Mutating a minibinder against a cyanobacterial GspH domain protein

The target was a general secretion pathway GspH domain-containing protein from Cyanobacteriota.

Target sequence: MHLQLAKRAIKVSAIALIALPITAHSTIAQHSPTTQPHINSPRSLTGQWVMASIDPDPKVRQKNGKYGISVTQNGNLLSIQPQIGIPLLGQLSGQQVRVSISPHQYILGDISNDANRVFLTISGASQPTAILIRVGSSGCPNRGNWTTTISSCNVSQQ

Starting binder: MTKKELREQIKSLEAFVKDFEKKHPIIKEKGRKNREYIIEFSFLEFIYYATKALIKRLKKRLK

Nothing was measured in a lab: every structure was computed, and each effect was judged from a prediction model's assessment of the interface.

Round 1 tried Leu13→Met + Ala50→Leu, and the variant ranked far worse than the starting design, which remained the baseline. Binder position 13, on the first helix, only grazed the target with either side chain. On the second helix, Ala50 had sat near target Asp55, Val60, Ile122 and Thr129. Leucine pressed against Ile122, but binder Ser12 lost its hydrogen bond to target His104 and binder Ala53 left target Asp57. The extra bulk may have pushed the partners apart.

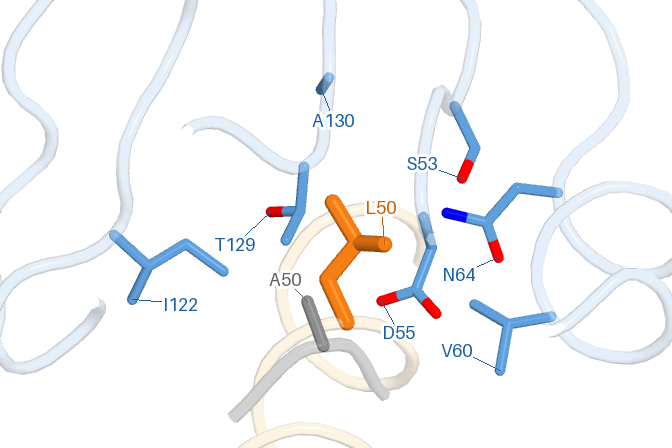
Ala50→Leu near target Asp55, Val60, Ile122 and Thr129, with the old side chain gray, the new one orange and target residues blue. Dashes in these pictures mark polar contacts in a single prediction; some don't hold up in repeat predictions, and the text doesn't count them.

In round 2, Phe46→Leu + Ala50→Trp was predicted to diminish binding sharply. Binder Phe46 had spread across target Met51, Ser53, Asn64, Thr129 and Ala130, and the variant could not be placed reliably at all. Shrinking that broad contact or crowding position 50 with a large ring could each have been responsible.

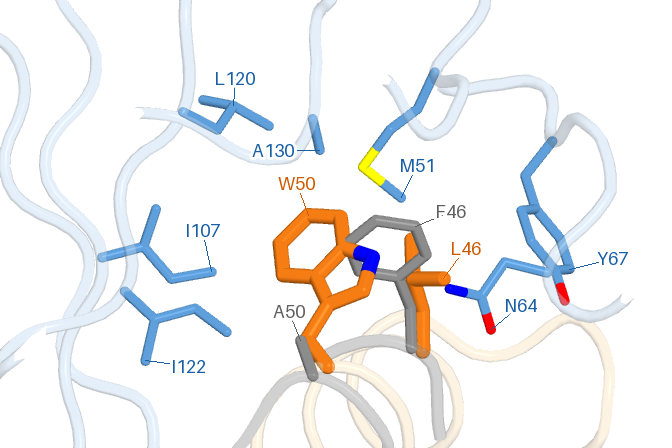
Phe46→Leu + Ala50→Trp with target Met51, Asn64, Ile122 and Ala130.

Round 3 introduced Tyr49→Pro + Leu54→Ile and ranked far below the baseline. Binder Tyr49 had rested on target Lys63, whereas proline hardly reached Asn64. Leu54 had covered target Ile122, Gly124 and Ala125; isoleucine kept only Ala125 and picked up Thr129 as the binder shifted. Proline interrupts a helix's backbone hydrogen bonding, which may have compounded the altered fit.

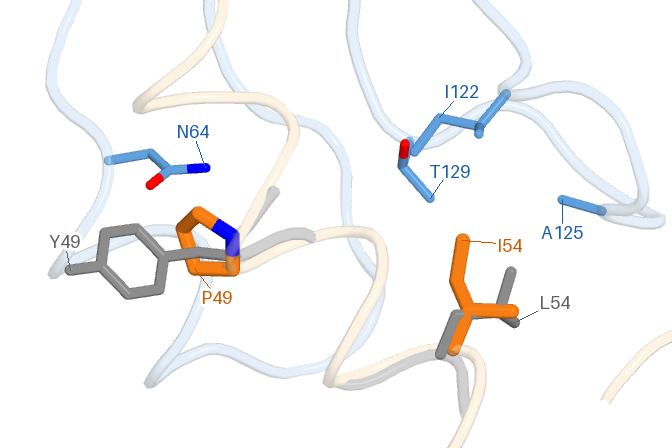
Tyr49→Pro + Leu54→Ile near target Asn64, Ile122, Ala125 and Thr129, with the old binder overlaid on the new pose.

Phe16→Asn + Ala53→Lys, in round 4, also ranked far worse. Binder Phe16 had anchored the first helix on target Ile101, Ser102, His104 and Gln105, while Ala53 lay against target Asp57. No dependable pose emerged. Lysine might seem a natural partner for aspartate, but any such attraction apparently could not offset its bulk or the loss of the aromatic ring.

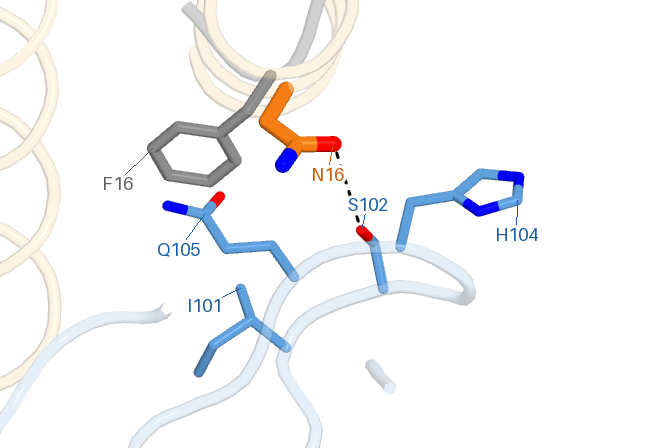
Phe16→Asn beside target Ile101, Ser102, His104 and Gln105.

Round 5 tested Ile39→Met + Phe41→Gln, which left the ranking essentially unchanged and was not kept. Methionine gave up Ile39's packing against target Ile84, and glutamine brushed that residue where Phe41 had held no consistent contact. Neither original side chain seemed essential.

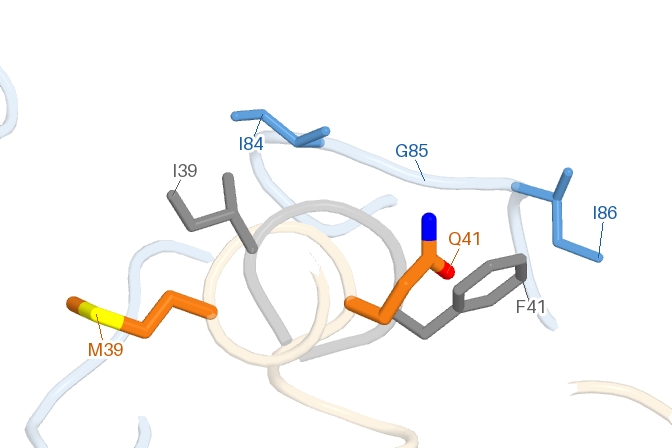
Ile39→Met + Phe41→Gln near target Ile84, Gly85 and Ile86.

With Ile39→Leu + Arg57→Pro, round 6 brought a steep fall in predicted binding. Leucine only skimmed target Ile84, and proline removed binder Arg57's salt bridge to target Asp55. Binder residues 44, 47 and 53 also lost packing. Since round 5 had tolerated losing the Ile84 contact, the broken charge pair or a distorted helix was the likelier cause.

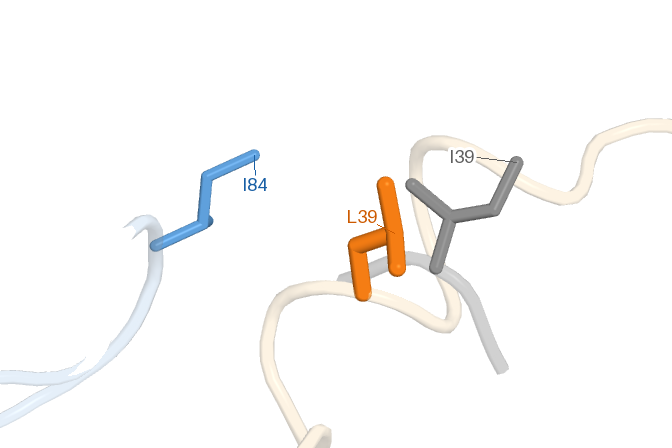
Ile39→Leu beside target Ile84, with the old binder superimposed on the new pose.

Round 7 combined Phe43→Lys + Tyr49→Asn + Ala50→Asp and ranked much worse, with no trustworthy placement on the target. Binder Phe43 had nestled among target Met51, Ile69, Pro82, Leu88 and Ile107. Burying a charge in such an oily pocket is costly, although replacing Tyr49 or bringing an acid near target Asp55 could also have contributed.

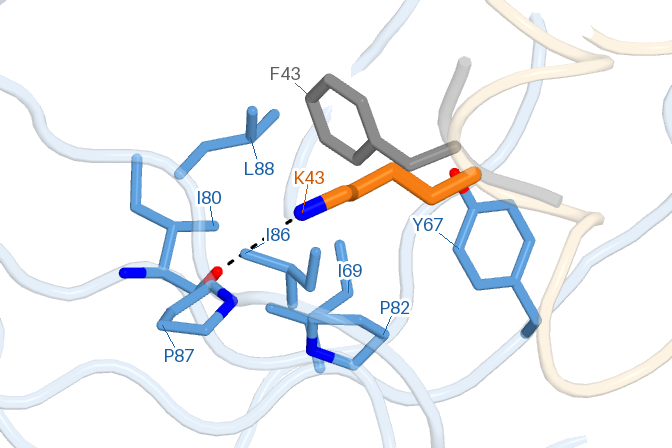
Phe43→Lys among target Tyr67, Ile69, Pro82 and Leu88.

In round 8, Phe41→Leu + Leu54→Gln was predicted to diminish binding. Binder position 41 had no stable target contact before or after. Gln54 hydrogen-bonded to the backbone of target Gly124 and still covered Gly124 and Ala125, but no longer packed against Ile122. The new bond apparently did not repay the lost hydrophobic contact.

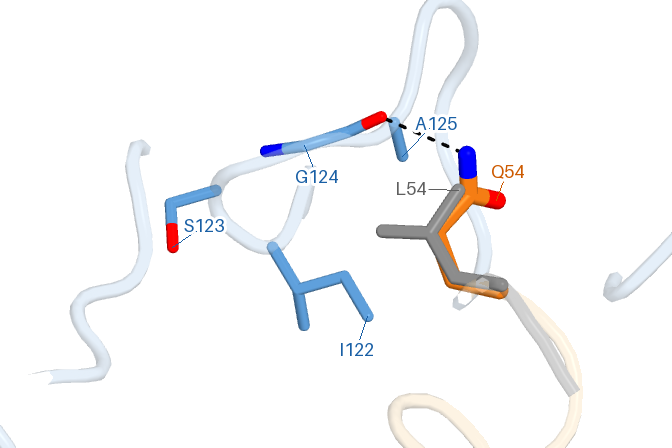
Leu54→Gln beside target Ile122, Ser123, Gly124 and Ala125.

Round 9 made Phe16→Leu + Leu54→Val, and the ranking dropped steeply. Binder Leu16 retained only target Gln105, and Val54 only target Ala125. The binder moved, losing its hydrogen bonds to target His104 and Gln105. Both replacements were hydrophobic, suggesting that reach and shape mattered too.

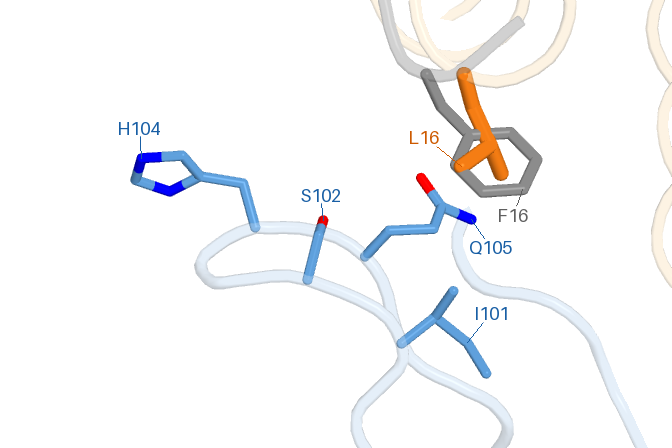
Phe16→Leu beside target Ile101, Ser102, His104 and Gln105.

Round 10 made Leu13→Asn + Ile47→Val, which ranked better and became the baseline. Where Leu13 had only grazed the target, asparagine hydrogen-bonded to the backbone of target Ser123. Binder Gln9 also bonded to that backbone, and Ser12 switched its bond to the backbone of target His104. Val47 kept target Ile107 and traded Ile122 for Ile101. A polar side chain plausibly suited the exposed backbone, though the two mutations were not tested separately.

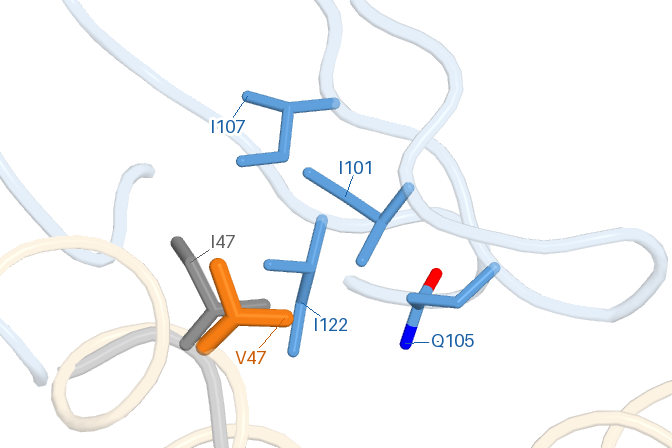
Ile47→Val among target Ile101, Gln105, Ile107 and Ile122, with the old binder overlaid on the new pose.

Glu40→Gln + Ser42→Lys + Ala50→Asp ranked worse than this baseline in round 11. The binder shifted, and Gln40 lost the backbone hydrogen bond that Glu40 had made with target Gly85, while Lys42 stayed against target Tyr67. Asp50 hydrogen-bonded to target Asn64 and Thr129 but sat close to target Asp55. Repulsion between the acids may have outweighed those bonds.

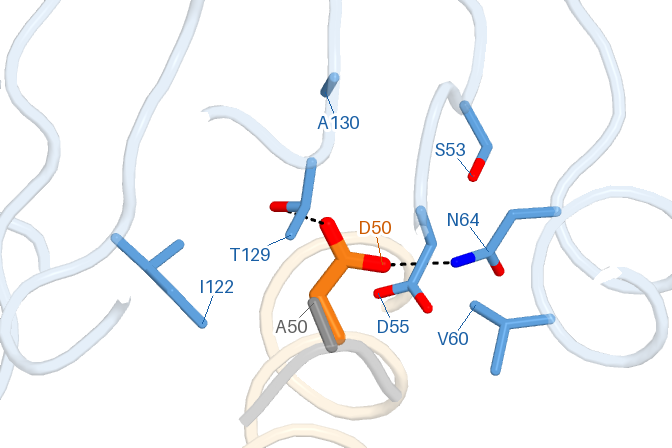
Ala50→Asp near target Asp55, Asn64 and Thr129.

Round 12 tried Val47→Asn + Arg57→Gly, predicted to diminish binding greatly. No reliable pose was found. The mutations put a polar group where binder Val47 had met target Ile101 and Ile107, and removed the salt bridge to target Asp55. Either could have loosened the second helix's hold.

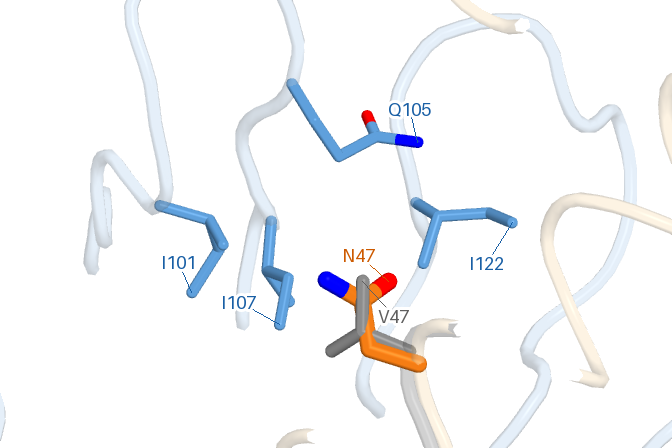
Val47→Asn near target Ile101 and Ile107, with the variant laid onto the earlier design's pose.

For round 13 the mutations were Phe43→Leu + Glu45→Asp, and the design ranked lower. Binder position 45 remained peripheral, near target Asn64. Leu43 kept target Met51, Leu88 and Ile107 but missed Ile69. The binder shifted, with Phe46 gaining packing while Gln9 and Ser12 lost their bonds to the target backbone. Leucine may have underfilled the pocket.

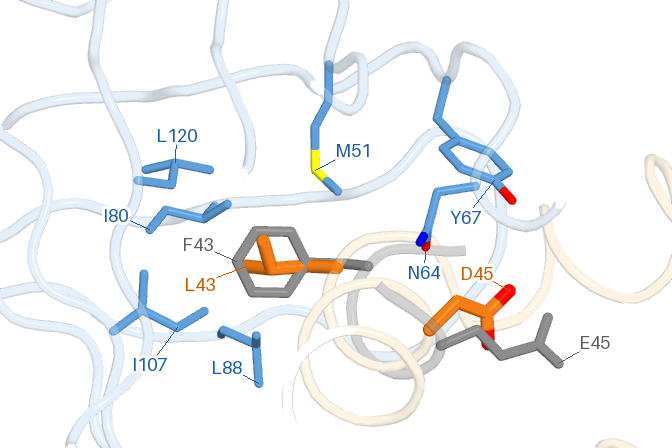
Phe43→Leu + Glu45→Asp with target Met51, Asn64, Tyr67, Leu88 and Ile107.

Round 14, Ser12→Asp + Phe41→Tyr + Phe43→Tyr, lowered predicted binding as well. Binder Asp12 touched target His104 without serine's hydrogen bond, and Tyr41 lay on target Ile86 where Phe41 had met target Arg8. In a shifted pose, Tyr43 left target Met51, Ile69 and Ile107 and hydrogen-bonded to the Ile86 backbone. Its hydroxyl may have drawn the ring out of the hydrophobic pocket.

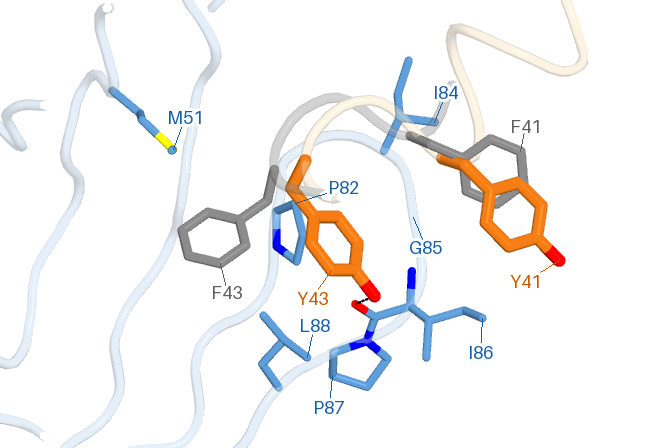
Phe41→Tyr + Phe43→Tyr with target Met51, Pro82, Gly85, Ile86 and Leu88.

In round 15, Ile39→Lys + Glu40→Gln + Ser42→Lys was predicted to boost binding, and all three mutations entered the baseline. Binder Lys39, like the isoleucine before it, only skirted target Ile84. Position 40 moved its backbone hydrogen bond from target Gly85 to Ile86, Lys42 added a backbone bond to its packing on target Tyr67, and binder Phe43 reached target Ile101. The second helix seemed to sit more snugly. Two of these mutations had appeared in round 11, which cast further suspicion on Asp50, although Lys39 could also explain the difference.

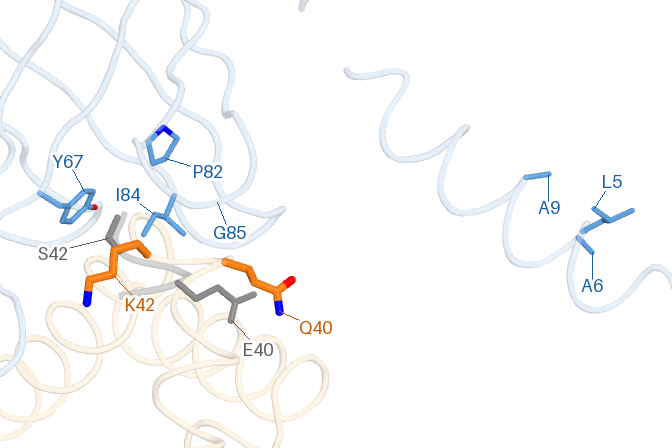
Glu40→Gln + Ser42→Lys near target Tyr67, Pro82, Ile84 and Gly85.

Round 16 tested Ala53→Pro + Leu54→Tyr, which ranked far worse. Binder Ala53 had lain on target Asp57 and Leu54 on target Ile122, Gly124 and Ala125, but the variant's position became uncertain. Proline could have bent the helix, and tyrosine may have been too large for leucine's site.

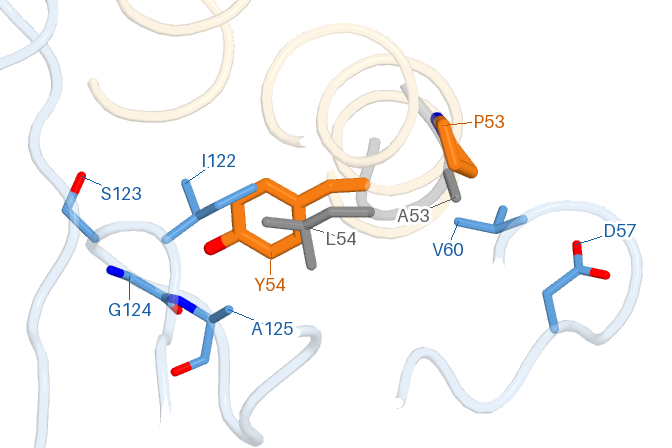
Ala53→Pro + Leu54→Tyr near target Asp57, Ile122, Gly124 and Ala125.

Asn13→Gln + Leu44→Val, in round 17, ranked below the baseline. Binder Gln13 kept the bond to target Ser123 and added one to Gln105, but binder Gln9 and Ser12 lost their bonds to the target backbone. Val44 held target Ile101 while losing Leu88. The longer amide may have disturbed its neighbors, or the shorter valine may have left a gap.

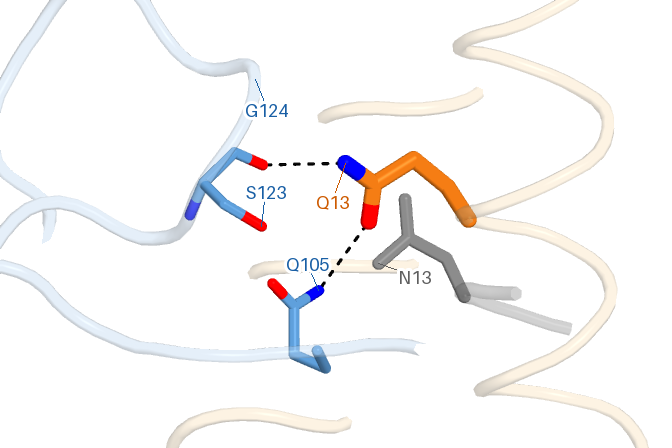
Asn13→Gln beside target Gln105, Ser123 and Gly124.

The best design was therefore that of round 15, carrying Leu13→Asn + Ile39→Lys + Glu40→Gln + Ser42→Lys + Ile47→Val. It ranked better than the start, and its interface was predicted with confidence.

Final binder: MTKKELREQIKSNEAFVKDFEKKHPIIKEKGRKNREYIKQFKFLEFVYYATKALIKRLKKRLK

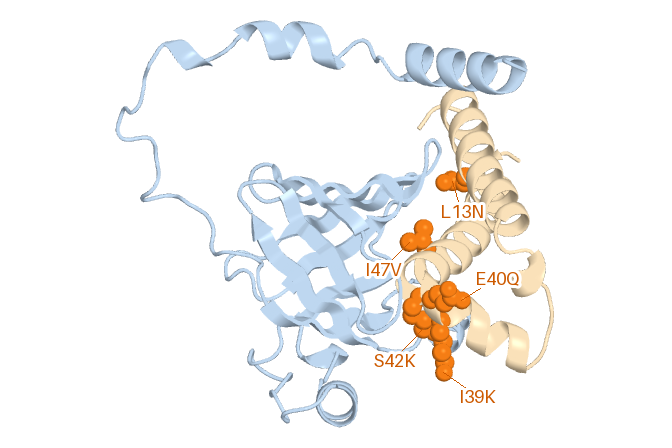
The final complex, with the target pale blue, the binder pale orange and side chains that differ from the start as orange spheres.

For this target, the predictions favor a hydrophobic core on the binder's second helix: Phe43 in the pocket formed by target Met51, Ile69, Leu88, Ile101 and Ile107, supported by Leu44, Phe46 and Val47, with Leu54 against target Ile122. On the first helix they favor aromatic Phe16 over target Ile101 and His104, and polar Gln9, Ser12 and Asn13 bonding to the target backbone at Ser123 and His104. At the margins they favor Arg57 paired with target Asp55, Tyr49 on target Lys63, Thr51 bonded to target Gln105, and the combination of Lys39, Gln40 and Lys42.

Because mutations were always tested together, the cautions are inferences. The predictions favor keeping small alanines at binder positions 50 and 53, and avoiding an acid near target Asp55, prolines in the second helix, and smaller or polar replacements for the main hydrophobic anchors. An added hydrogen bond was no guarantee of a better ranking when established packing was lost with it.